Designing a minibinder against the bacterial NETI protein

The target was the bacterial NETI protein, and the sequence used may be one domain of it. Its binding site lay mostly on strands, with a short stretch of loop, and mixed charged and nonpolar side chains.

Target sequence: MPKNKNKQQNKSQPNKKRFSVEEGETISACLERMKQAGYQPIRRIEKPIFQENQAGVEPVSQEIIFDAIRIKSEH

Starting minibinder, 91 residues: SNAKSRLISAREFVLMLIRFVESQLRLVSPEEEDFREILNMYLYALRLHLRMAEKASSEEEKDSIYERVARVRRFLMRHVRAFLAQKAAQQ

Predicted starting complex, target first:
């Protein structure tokens, strides 16, 4: 399959997009997926993941999220 | 049962951290929406622990709350340090 058939979708893509590092994905793989989608990272966000238990709510892990901006291909 | 005496109560410990997070929320720019959201998540967790510390009647209960709050503090400080490191790199 060609990588991306819909050029019209690429033209209507948002200027900013969020990419989360997926389960089983390395940070490097996420950054490559982002580049293939036409985006480059501008900041990294580490959001806590909280788990409820009988005594309350506590942090157990982190989700790594990148804010990304569309790569400009023309001057 | 603890090898060393705690210097402050579980309640005082939680209150100290709540005041710390509230001070961060006053200092952090409104544009830092993601970091402010993270701080509010911690504030919610800490306020829940405060209510539990206020209701605790046994020493086992108080010790358990203290240990949970200590864990929350470690995660909170990691996020604060990461944020500050990112801000320093942007300057």

All structures and outcomes here were computed rather than measured, so every statement about binding is a prediction from a modeled interface.

In the starting design, binder helix 2 ran across target P48, F50 and V57, while helix 3 reached target R44, E46, E58 and P59. Below, target residues are always labeled as such, and all others belong to the binder. Each candidate was made from the running best and compared with it.

1. Y42F/H79N gave higher predicted affinity and became the running best. On helix 2, F42 lay against target P48 and F50 as the tyrosine had, but without a hydroxyl. On helix 3, H79 had hydrogen-bonded to the backbone of target E46, whereas the smaller N79 only grazed target E46, P48 and Q62. Removing a polar group from a nonpolar patch may have been useful, but neither swap was tested alone, so the credit could not be assigned.

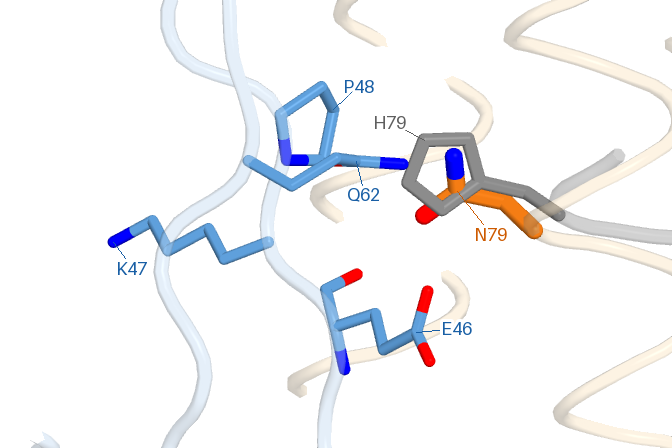
H79N is shown with the old side chain in gray, the new one in orange, and target E46, K47, P48 and Q62 in blue. Here and below, any dashes link polar atoms that lie close in one sampled model; a bond that most other predictions lack is treated as absent in the text.

2. E32D left computed binding about the same and was not kept. E32, in a binder loop, had formed a salt bridge with target R43. Aspartate has the same charge but is one carbon shorter, and it found no lasting partner, which suggested that this bridge contributed little.

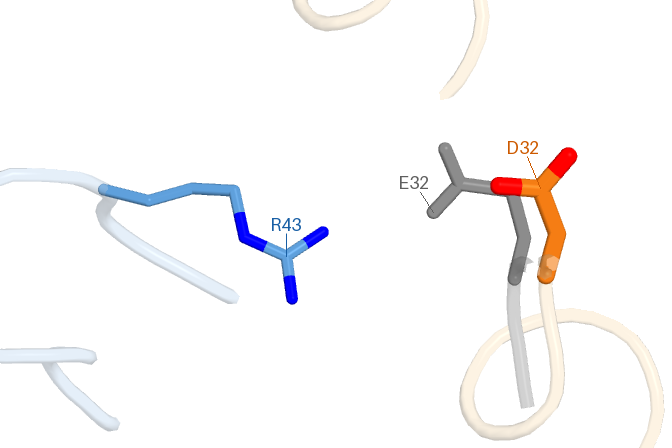
E32D is shown beside target R43.

3. With R68H, predicted affinity hardly moved, and the running best stood. The helix 3 arginine had rested against target A55 and E58, while histidine reached only target A55. Elsewhere, M52 gained contact with target G56 and F75 lost target S61, changes that may have roughly balanced.

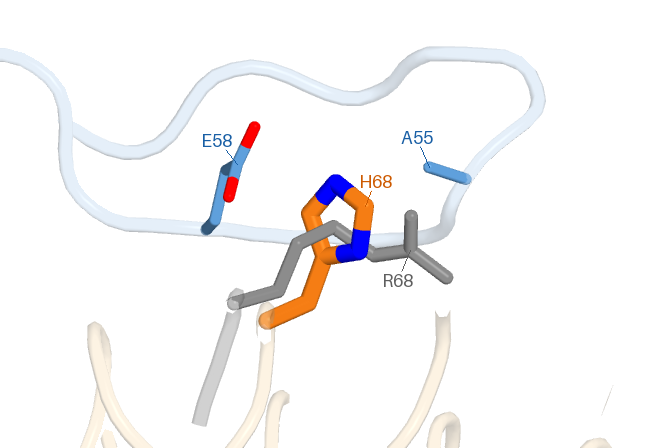
R68H is shown with target A55 and E58.

4. M52F/R78S was expected neither to help nor to hurt, and was set aside. On helix 2, methionine had only brushed target A55, whereas the phenyl ring settled against target A55 and G56. On helix 3, serine gave up the salt bridge from R78 to target E46, but also removed a positive charge near target R44. Gains and losses may have cancelled, or each may have been small.

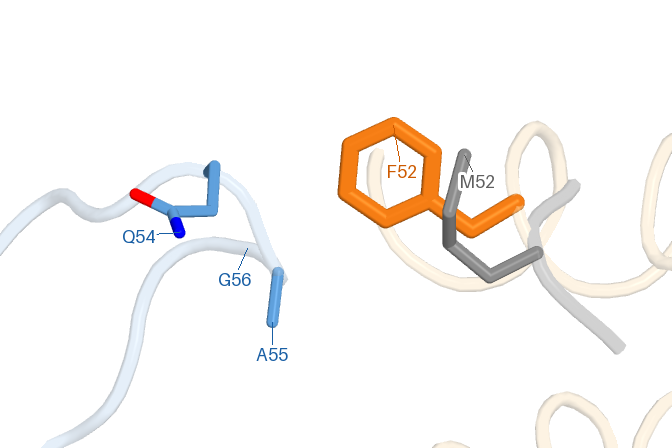
M52F is shown near target Q54, A55 and G56.

5. Computed binding went down with N79Q/Q90D, so both helix 3 swaps were dropped. The longer Q79 replaced glancing contacts with a hydrogen bond to the backbone of target E46, while D90 lost the faint contact Q90 had with target I42 and R43. Meanwhile, F75 came away from target V60 and S61, and Q86 lost its hydrogen bond to the backbone of target R44. These losses may have outweighed the new bond, though either swap could have caused them.

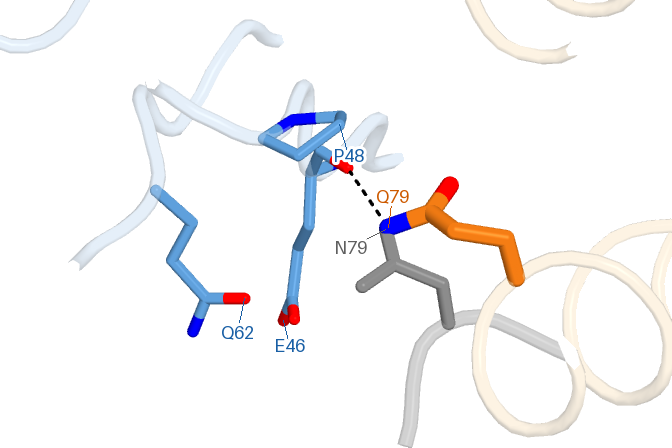
N79Q is shown with target E46, P48 and Q62.

6. E32R/E37H made no real difference to predicted affinity and was not carried forward. Reversing the charge at loop position 32 removed the salt bridge to target R43. On helix 2, E37 had been only just in contact with target K47, and H37 held no steady contact. Although some packing shifted elsewhere, the result suggested that neither glutamate was essential.

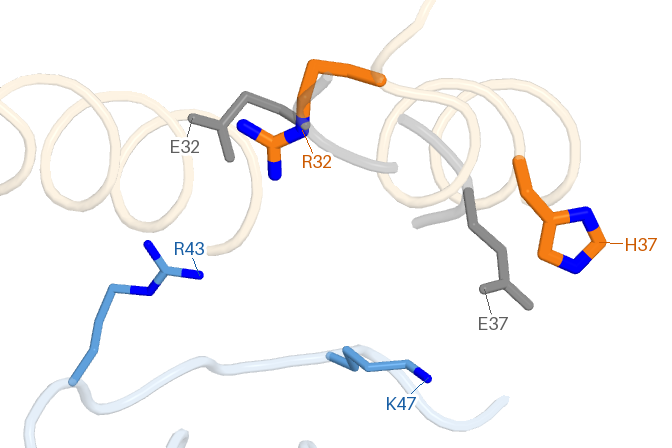
E32R/E37H is shown with target R43 and K47.

7. F42K was expected to hurt greatly and was rejected. The helix 2 phenylalanine had sat against target P48 and F50, whose rings suit an aromatic neighbor. Lysine would bring a charge to that nonpolar patch, where shedding its surrounding water is costly. This explanation remained an inference, because the candidate could not be placed reliably on the target and its contacts were unknown.

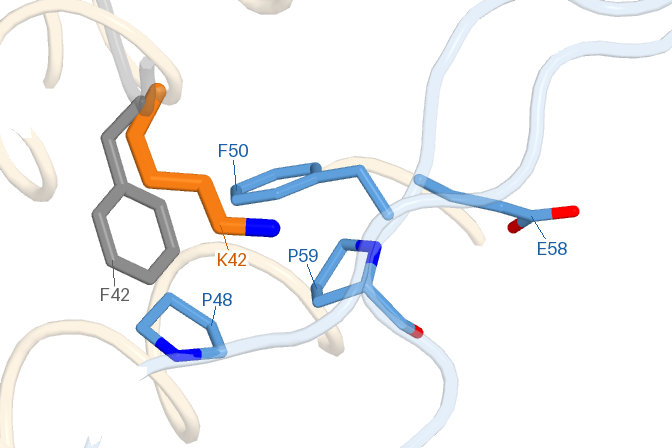
F42K is laid onto the earlier design's pose, with target P48, F50, E58 and P59.

8. Predicted affinity was far higher with F75W, which became the running best. Both the old and new rings on helix 3 lay along target P59, V60, S61 and Q62. Tryptophan's larger double ring probably covered this stretch of strand more fully. Around it, F42 gained contact with target P59, H49 met target V57, and R68 hydrogen-bonded to the backbone of target A55. The gain came despite loss of the salt bridge between E32 and target R43.

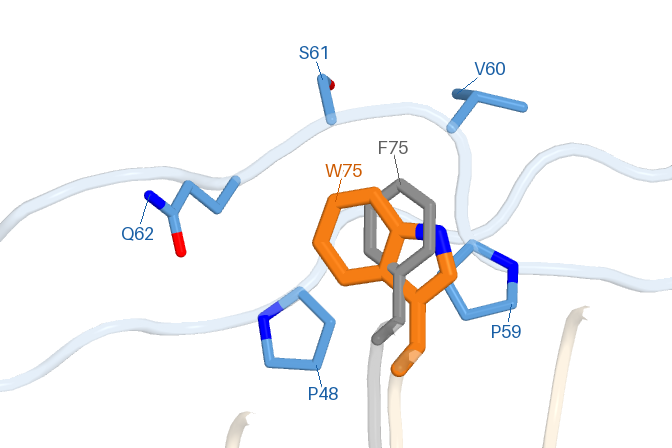
F75W is shown with target P48, P59, V60, S61 and Q62.

9. L48V sent computed binding up, and this candidate became the running best. Valine touched target V57 from helix 2 just as leucine had, and Y44, one helical turn away, now reached that residue too. The shorter side chain may have made room for the tyrosine while preserving a nonpolar contact of its own.

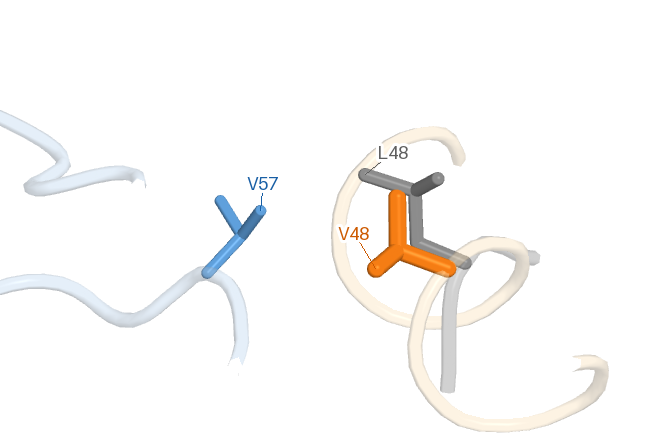
L48V is shown beside target V57.

10. Q86E left predicted affinity essentially unchanged and was not adopted. On helix 3, glutamate kept the hydrogen bond that glutamine had made to the backbone of target R44, and added contact with target R43 and R44. An acid beside two arginines looks attractive, but no salt bridge appeared, which may explain the flat result.

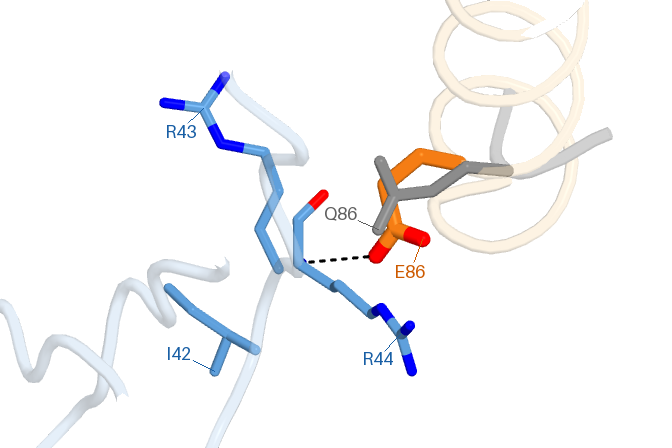
Q86E is shown with target I42, R43 and R44.

11. With A45V, computed binding went down sharply, and alanine stayed. Both residues touched target F50 and V57 from helix 2. With valine present, however, F42 lost target P59, and Y44 lost target E52 and V57. The branched side chain probably acted as a wedge in a tight space, holding its neighbors off the target.

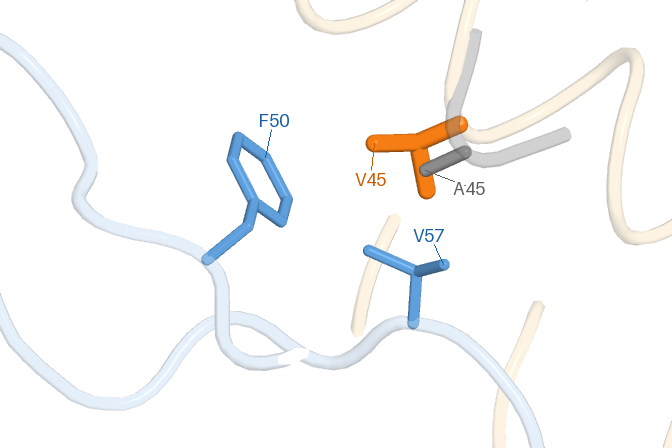
A45V is shown with target F50 and V57.

12. H49N was expected to have little effect and was not kept. The helix 2 histidine had leaned on target G56 and V57, whereas asparagine hydrogen-bonded to the backbone of target V57. R68 also gained target G56, while Y44 lost target V57. Exchanging packing for a polar bond appeared to be an even trade.

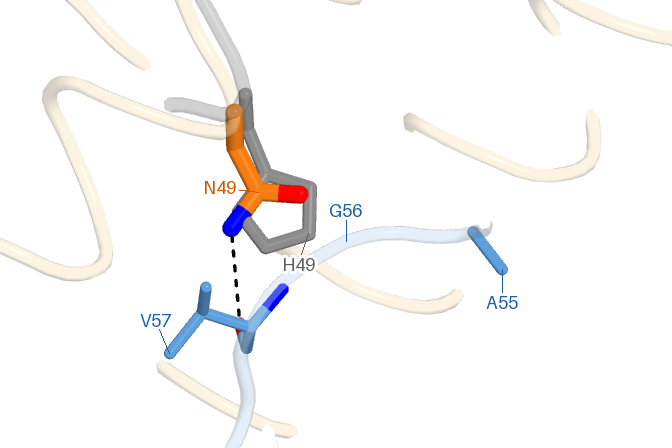
H49N is shown near target A55, G56 and V57.

13. Combining two earlier swaps as H49N/Q86E left computed binding level, so the running best remained. N49 again traded histidine's packing for a bond to the backbone of target V57. E86 kept the bond to the backbone of target R44 and lay against target R43 and R44. Two individually neutral swaps revealed no hidden benefit together.

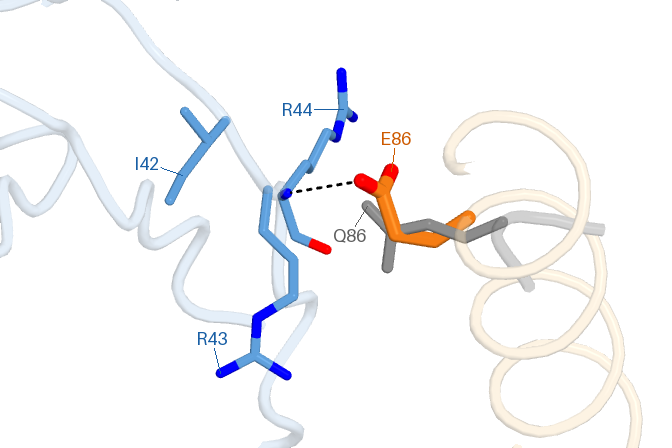
The Q86E swap of this pair is shown with target I42, R43 and R44.

14. A45M gave much lower predicted affinity and was discarded. Methionine reached beyond alanine's partners, target F50 and V57, to target E58 and P59, but F42 lost contact with target F50 and P59. As with valine, extra bulk seemed to displace a neighboring aromatic ring. A side chain can touch more of the target while the interface as a whole fits less well.

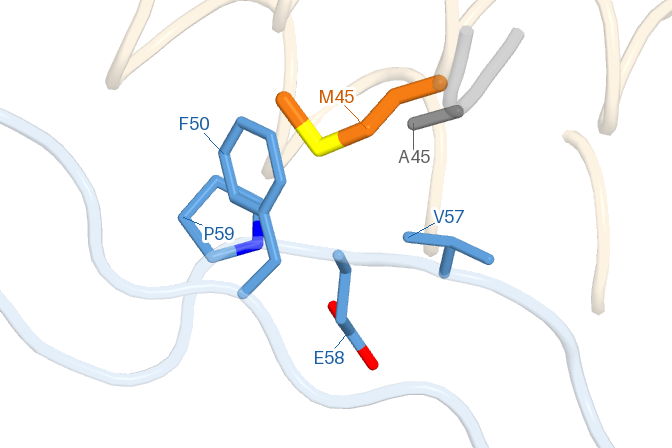
A45M is shown with target F50, V57, E58 and P59.

15. Computed binding held steady with E37L, which was not retained. In the running best, E37 on helix 2 formed a salt bridge with target K47, while leucine made no persistent contact. Salt bridges often yield little net energy because water competes for both charges, and that may have applied here.

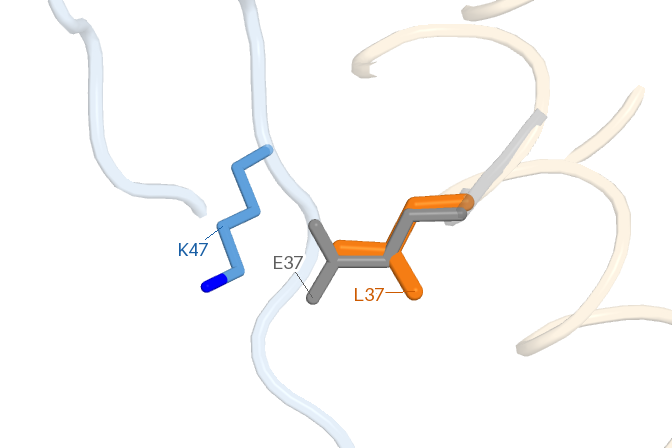
E37L is shown beside target K47.

16. E22Q/I38S had about the same predicted affinity as the running best and did not replace it. Position 22, on helix 1, had no stable target contact before or after. On helix 2, I38 had touched target K47 and P48, and serine kept only the proline. Q86 also lost its bond to the backbone of target R44. A new salt bridge from D34 to target K47 and a hydrogen bond from N79 to target Q62 may have compensated.

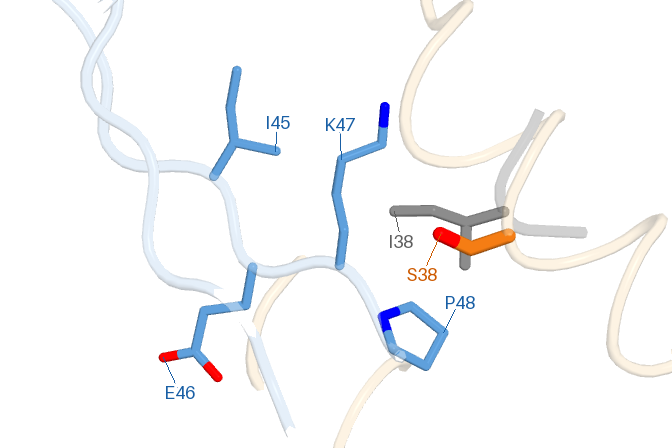
I38S is shown with target I45, E46, K47 and P48.

17. R71K was expected to make little difference, and arginine stayed. Lysine preserved the salt bridge from helix 3 to target E58, packed against that residue and added a hydrogen bond to the backbone of target P59. Possibly offsetting this, F42 lost its packing with target P59, R68 with target E58, and W75 with target Q62.

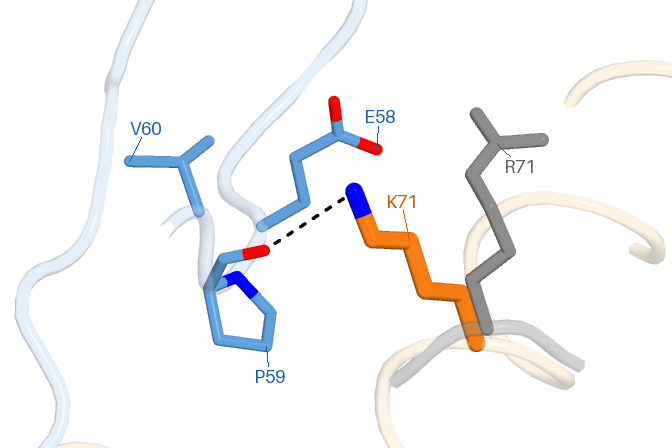
R71K is shown with target E58, P59 and V60.

The best design overall was candidate 9, carrying Y42F/L48V/F75W/H79N. Its predicted affinity was far higher than that of the starting design, and its interface was modeled with confidence.

Final sequence: SNAKSRLISAREFVLMLIRFVESQLRLVSPEEEDFREILNMFLYALRVHLRMAEKASSEEEKDSIYERVARVRRWLMRNVRAFLAQKAAQQ

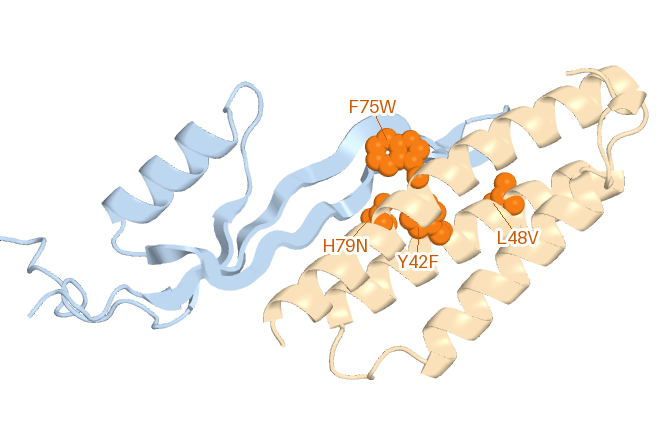
The whole final complex is shown with the target in pale blue, the binder in pale orange, and the side chains that differ from the start as orange spheres.

Against this target, the predictions favored closely fitted nonpolar packing over target P48, F50, V57 and the strand from target P59 to Q62. The clearest gain came from tryptophan at binder position 75, lying along that strand. The favored design also had phenylalanine at 42 against target P48 and F50, a small alanine at 45, and valine rather than leucine at 48, with Y44 joining it on target V57. Asparagine at 79 was favored only as part of a pair with F42.

Polar contacts surrounded this core, including D34 with target R18, R68 and R71 with target E58, and Q86 with the backbone of target R44. D34 was never swapped, while the swaps tried at 32, 37, 49, 68, 71 and 86 left predicted affinity about the same. The predictions argued against the N79Q/Q90D pair, and most strongly against lysine at 42 and bulkier side chains at 45.